Designing a minibinder against a Marinobacter DUF4426 domain-containing protein

The binder covers a largely hydrophobic N-terminal helix of this Marinobacter protein, a neighbouring sheet, and a short helical stretch with its flanking loops. Every structure and every effect on binding described here is predicted by computation, not measured.

Target sequence: MNRYMARLQLVLALCAALLLGSGAARAGQFEQFGDYQVHYSIFPSSFLSAEVASRYDIVRSQSIGIVNVSILRLGEQGRLEPVSGQVEGQVVNDIQQRRILGFRRISEGDAVYYIAQFPFSEGELLTFELQANAPGAPGNMPVRVAQTLMND

Starting binder: HNHDEVDEKDVLAMIFYLFMIRDLLKRILKRMKSSGSGKISSLAKSILEKPLDILEDIAEEMEEEGNEDLKQPIEMIKKAIEIIKKILSQ

Predicted structure:
Amino acid sequence: MNRYMARLQLVLALCAALLLGSGAARAGQFEQFGDYQVHYSIFPSSFLSAEVASRYDIVRSQSIGIVNVSILRLGEQGRLEPVSGQVEGQVVNDIQQRRILGFRRISEGDAVYYIAQFPFSEGELLTFELQANAPGAPGNMPVRVAQTLMND
Amino acid sequence: HNHDEVDEKDVLAMIFYLFMIRDLLKRILKRMKSSGSGKISSLAKSILEKPLDILEDIAEEMEEEGNEDLKQPIEMIKKAIEIIKKILSQ
């Protein structure tokens, strides 16, 4: 775990606990499956700096989004540990057009995660139908999330 | 030795987590405004002091590192700090 990642995960957990304590139905951008969590974030690729996008071979565009998925397992010390597995999915727009998401795995330092890019129009409502699997997990771990994408 | 010093390997992962943190903070702020009073409990304020301290420390450490690849993470941390301060000032 790099010197920043564990502290950022702690900040995330504290903010999620506060949001749940306020009566929210969901704390953040993850789903719980037994001892496993599937974390996800979805945003326009133009949000990334040109330097970051170039380093990771990400197409940077105001009409192309990025979806990130991480599989984590609760360890014995109560810490979330990244695990390798499989991630599949598709994105569906509001007229039921579907695009299969081509996830690629990034294993870097302490992080293991999966990214895919997809086209979008400004303000479009998109539904992501994701599935994650990992050894030891309680079967297929589905995530379904709808999100409107806007460039800043 | 060089392959052990490539700190930018984690930059994208940090950006993903900072985006998630930002989203949670914006949702907390939004729920406070929709409550009608705009007030946050003293317990919630005390809980947010820890994330604030952690983020301020990380931003300072990243700036001292002087790595250009950390520019976007630093910017995102500073914006998250602004949101927390806005919540705490309610």

The binder has 90 residues and three helices. Each mutant is built from, and compared with, the best design so far, called the incumbent.

Mutant 1. Problem: What does H3N do in the binder's opening loop? Solution: The mutant scores about level with the incumbent and is set aside. Neither histidine nor asparagine makes steady contact with the target.

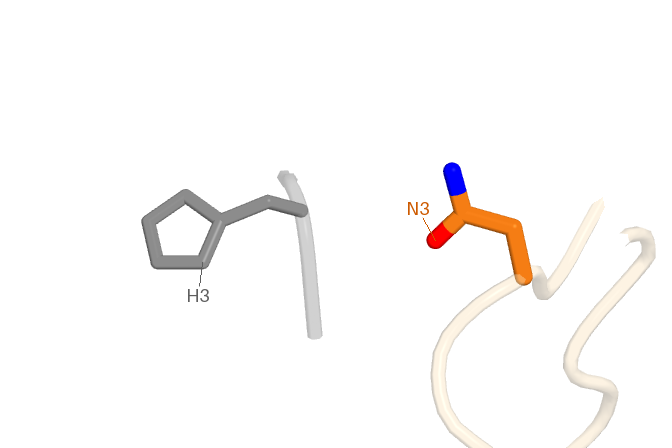
H3N, with the old binder overlaid on the new pose and no target residue near enough to draw; close-ups show old side chains gray, new ones orange and target residues blue. Each close-up shows one of several predicted models, with close polar atoms joined by dashes; the discussion ignores those that don't recur across predictions.

Mutant 2. Problem: How does D10E, just before helix 1, fare? Solution: The modelled interface improves, and this becomes the incumbent. D10 only grazes the target, whereas E10 packs against target M1 and A111 and forms backbone-mediated hydrogen bonds with E108, D110 and A111. The extra methylene probably brings that target loop within reach.

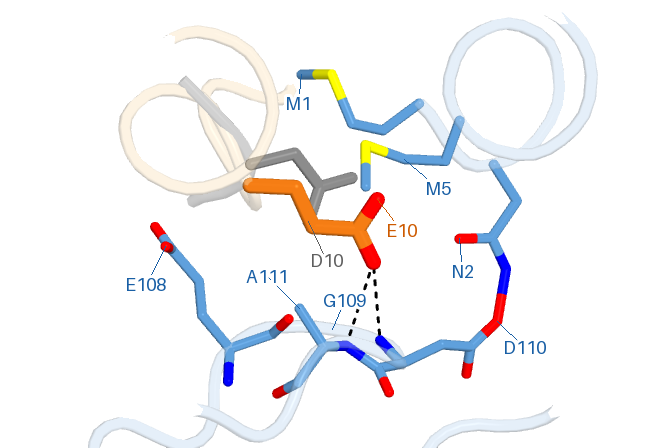
D10E with target M1, M5 and E108 through A111.

Mutant 3. Problem: What follows from E65D in helix 2? Solution: Predicted binding is essentially unchanged, so the incumbent stays. The shorter acid keeps the salt bridge to target R3 but loses the hydrogen bond to Y4, which appears dispensable.

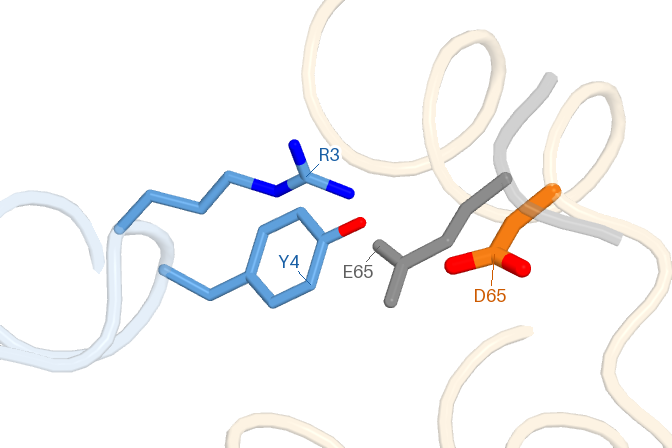
E65D with target R3 and Y4.

Mutant 4. Problem: What does L24H+P51G+I54V do across helices 1 and 2? Solution: It scores below the incumbent and is dropped. H24 trades target L12 and A16 for L19 and F30. G51 retains little of proline's packing on target V11 and L14, and V54 loses L10. Thinner hydrophobic cover may be responsible, but the substitutions are not separated.

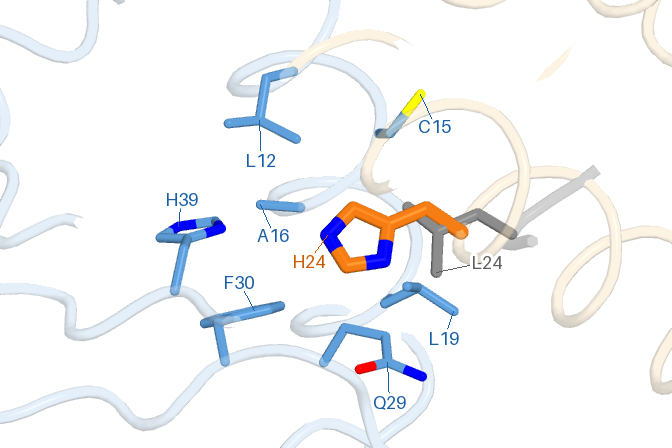
L24H with target L12, C15, A16, L19, Q29 and F30.

Mutant 5. Problem: How does Q72A in helix 3 compare? Solution: The modelled interface deteriorates sharply, and Q72 stays. Glutamine hydrogen-bonds to the backbone of target F47 and S49 and packs against L48. Alanine, short and without a polar side chain, makes no lasting contact, suggesting that the amide anchors this edge.

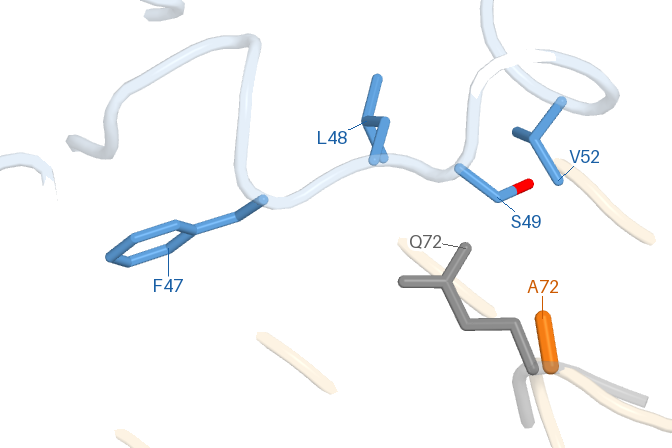
Q72A with target F47, L48, S49 and V52.

Mutant 6. Problem: What happens with L24T in helix 1? Solution: The mutant roughly ties with the incumbent and is not kept. Leucine touches target L12, C15, A16 and Q29, while threonine touches C15 and L19. A large hydrophobe seems unnecessary here.

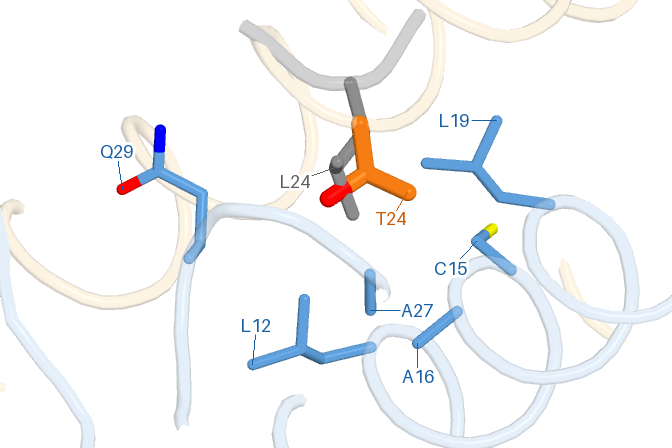
L24T with target L12, C15, A16, L19 and Q29.

Mutant 7. Problem: What is the effect of F16D+F19I+D57Y in helices 1 and 2? Solution: The combination is predicted to impair binding severely and is discarded. No reliable placement emerges, so its contacts are unknown. In the incumbent, F16 lies against target F43, I66, N68, Y113 and I115, F19 meets F43 and F47, and D57 only brushes R7. Putting a charge on the largely hydrophobic patch under position 16 is a plausible cause, though untested alone.

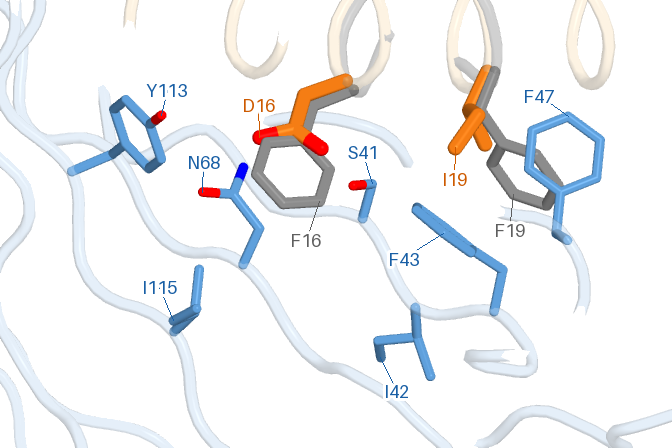
F16D and F19I, overlaid on the earlier design's pose, with target F43, F47, N68, Y113 and I115.

Mutant 8. Problem: How does E8D+I28V+I58F, spanning the opening loop and two helices, perform? Solution: It scores far below the incumbent, which stays. D8 still meets target R55 and adds a backbone hydrogen bond with Y56, but V28 loses C15 and F58 loses R7. A rigid ring may fit poorly beside the target helix, although no single substitution can be blamed.

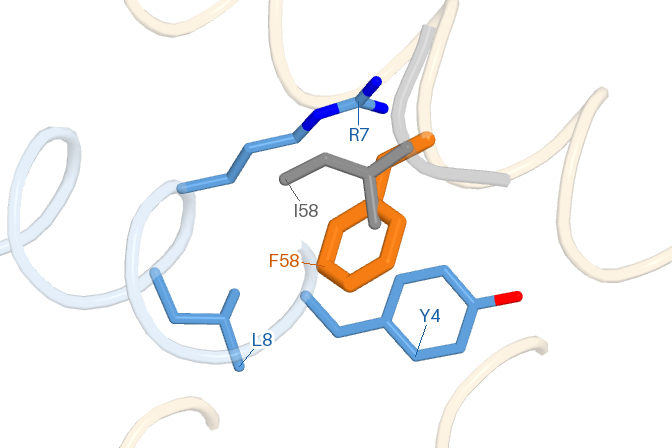
I58F with target Y4, R7 and L8.

Mutant 9. Problem: What does M14L do in helix 1? Solution: The modelled interface holds steady, and M14 is retained. Leucine keeps target Y4 and M5 but loses L8, which binder Y17 now touches. Either hydrophobe seems adequate.

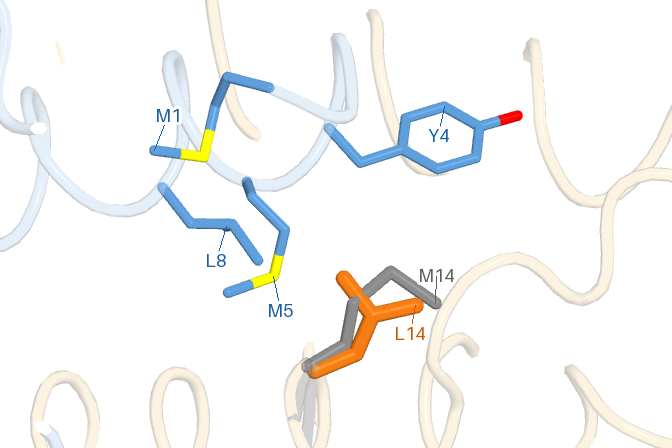
M14L with target M1, Y4, M5 and L8.

Mutant 10. Problem: What comes of Y17A+F19I+D69A in helices 1 and 3? Solution: The modelled interface deteriorates, so none is adopted. A17 gives up tyrosine's packing on target M5 and L12 and its hydrogen bonds to Q9 and H39. A69 loses the salt bridge to target R55, while I19 still meets F43 and F47. The alanines are the likelier culprits, though neither is isolated.

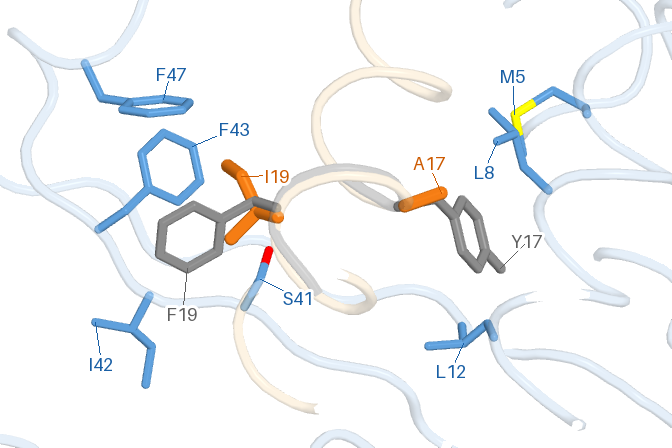
Y17A and F19I with target M5, L8, L12, F43 and F47.

Mutant 11. Problem: How does L24A in helix 1 fare? Solution: Predicted binding hardly moves, and the incumbent stays. Alanine only skims target C15 and L19. Together with L24T, this suggests that leucine's packing here contributes little.

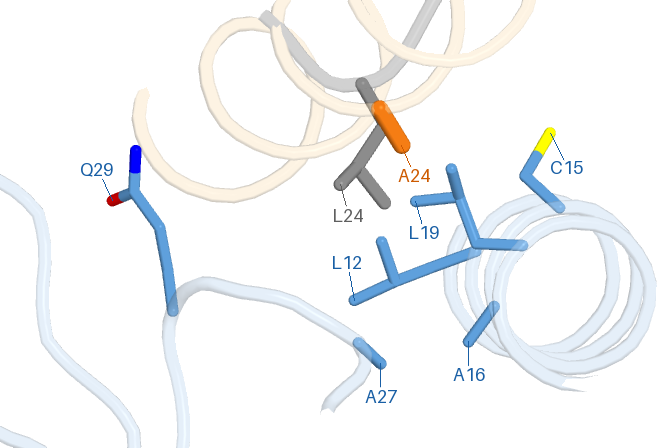
L24A with target L12, C15, A16, L19 and Q29.

Mutant 12. Problem: What follows from F19L in helix 1? Solution: The mutant scores above the incumbent and replaces it. The binder shifts, and position 19 leaves target F43 and F47 for V52. Binder F16 now meets target R55, while binder L12 loses L48 and Y56. The smaller side chain may permit a different seating, but the contacts do not clearly explain the gain.

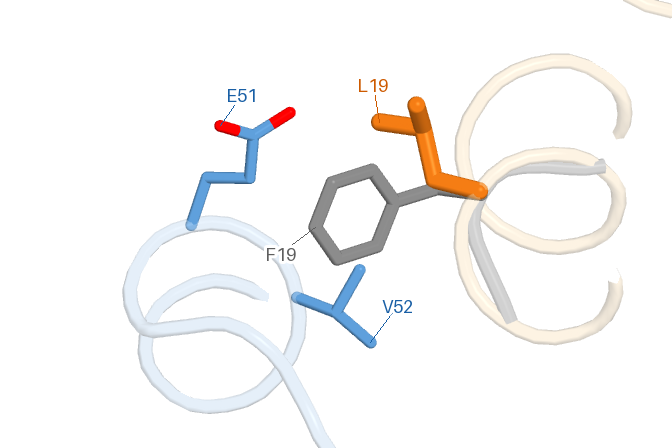
F19L, with the old binder overlaid on the new pose, beside target E51 and V52.

Mutant 13. Problem: What does P51I do in helix 2? Solution: It is predicted to impair binding greatly, so proline stays. Isoleucine touches the same target residues, V11 and L14, yet the binder shifts and its E10 loses target M1, G109 and D110. Local contacts do not explain the penalty; proline's effect on helix shape may matter.

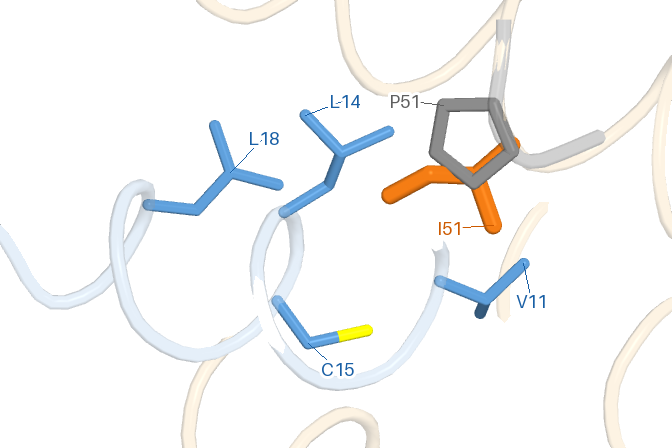
P51I, with the old binder overlaid on the new pose, beside target V11, L14, C15 and L18.

Mutant 14. Problem: How does M20Q in helix 1 compare? Solution: The modelled interface deteriorates, and the mutant is dropped. Methionine packs on target L12, L48, V52 and Y56. The binder moves, and glutamine keeps only L12, apparently giving up hydrophobic packing without finding a hydrogen-bond partner.

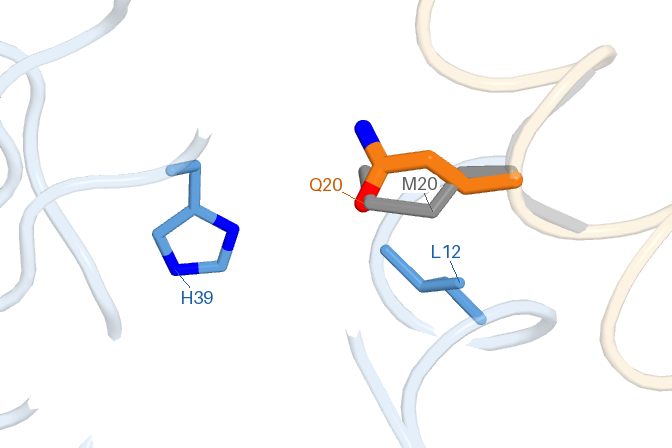
M20Q, with the old binder overlaid on the new pose, beside target L12 and H39.

Mutant 15. Problem: What is the effect of E8Y+F16L+M20Q, in the opening loop and helix 1? Solution: It is predicted to improve binding and becomes the incumbent. The pose shifts again. Unlike the unengaged E8, Y8 packs on target Y4 and makes a backbone hydrogen bond with R55. Position 16 returns from target R55 to F43, N68 and Y113. Q20 exchanges methionine's hydrophobic contacts for hydrogen bonds to target H39, S41 and the Q29 backbone. Since M20Q alone loses ground, its value seems to depend on its companions, and none earns sole credit.

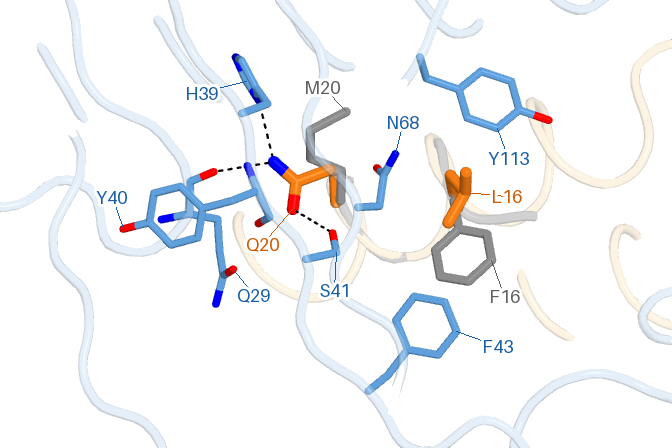
M20Q and F16L, with the old binder overlaid on the new pose, beside target Q29, H39, S41, F43, N68 and Y113.

Mutant 16. Problem: What happens with I54N in helix 2? Solution: The mutant scores far below the incumbent and is discarded. Isoleucine packs against target R7, L10 and V11, which asparagine scarcely reaches. A polar amide is probably a poor cover for this greasy helix face.

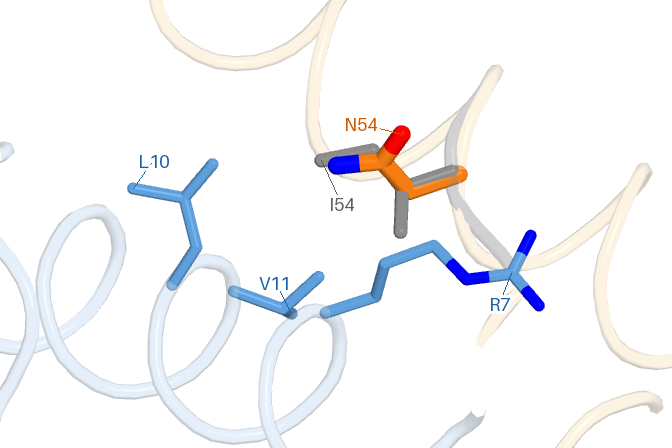
I54N with target R7, L10 and V11.

Mutant 17. Problem: How does Y17K+R27E+A44Q, in helices 1 and 2, perform? Solution: The modelled interface deteriorates, leaving the incumbent in place. K17 hydrogen-bonds to target Q9 and Y113 but loses tyrosine's packing on L12. E27 keeps target L19 but loses arginine's contacts with A27 and G28. Q44, replacing a barely engaged alanine, hydrogen-bonds to the target G21 backbone. The new bonds apparently fail to offset the losses, though individual effects are unresolved.

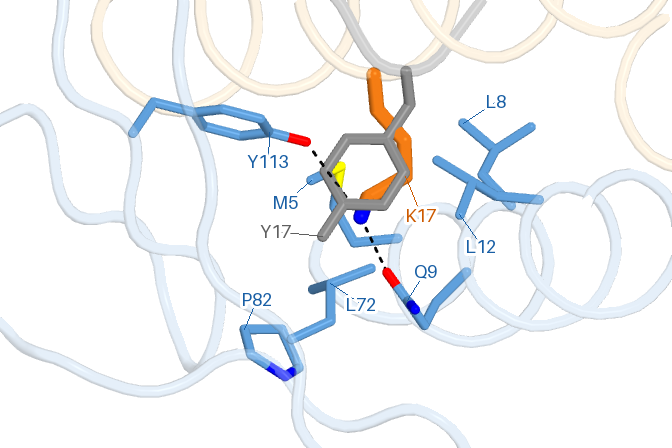
Y17K with target M5, L8, Q9, L12 and Y113.

The best design is mutant 15, carrying E8Y+D10E+F16L+F19L+M20Q. It scores far above the start, and its interface is predicted with confidence.

Final binder: HNHDEVDYKEVLAMILYLLQIRDLLKRILKRMKSSGSGKISSLAKSILEKPLDILEDIAEEMEEEGNEDLKQPIEMIKKAIEIIKKILSQ

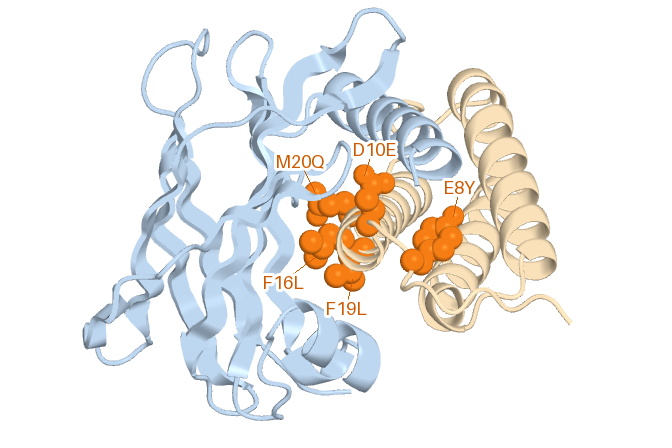
The final complex, with the target pale blue, the binder pale orange and side chains that differ from the start as orange spheres.

The predictions favor hydrophobic cover along the target's N-terminal helix, notably from binder I54 and P51, with I58 and Y17 supported less directly. They also favor polar anchors: binder E10 at the target's E108 loop and Q72 at the backbone of F47 and S49. Over the target sheet, they favor binder L16 and L19, with Q20 reaching H39 and S41 when accompanied by Y8 and L16. Binder positions 3, 14, 24 and 65 tolerate the substitutions tried alone. The clearest things to avoid are asparagine at 54, isoleucine at 51 and alanine at 72, while a charge at 16 and an aromatic ring at 58 remain suspects.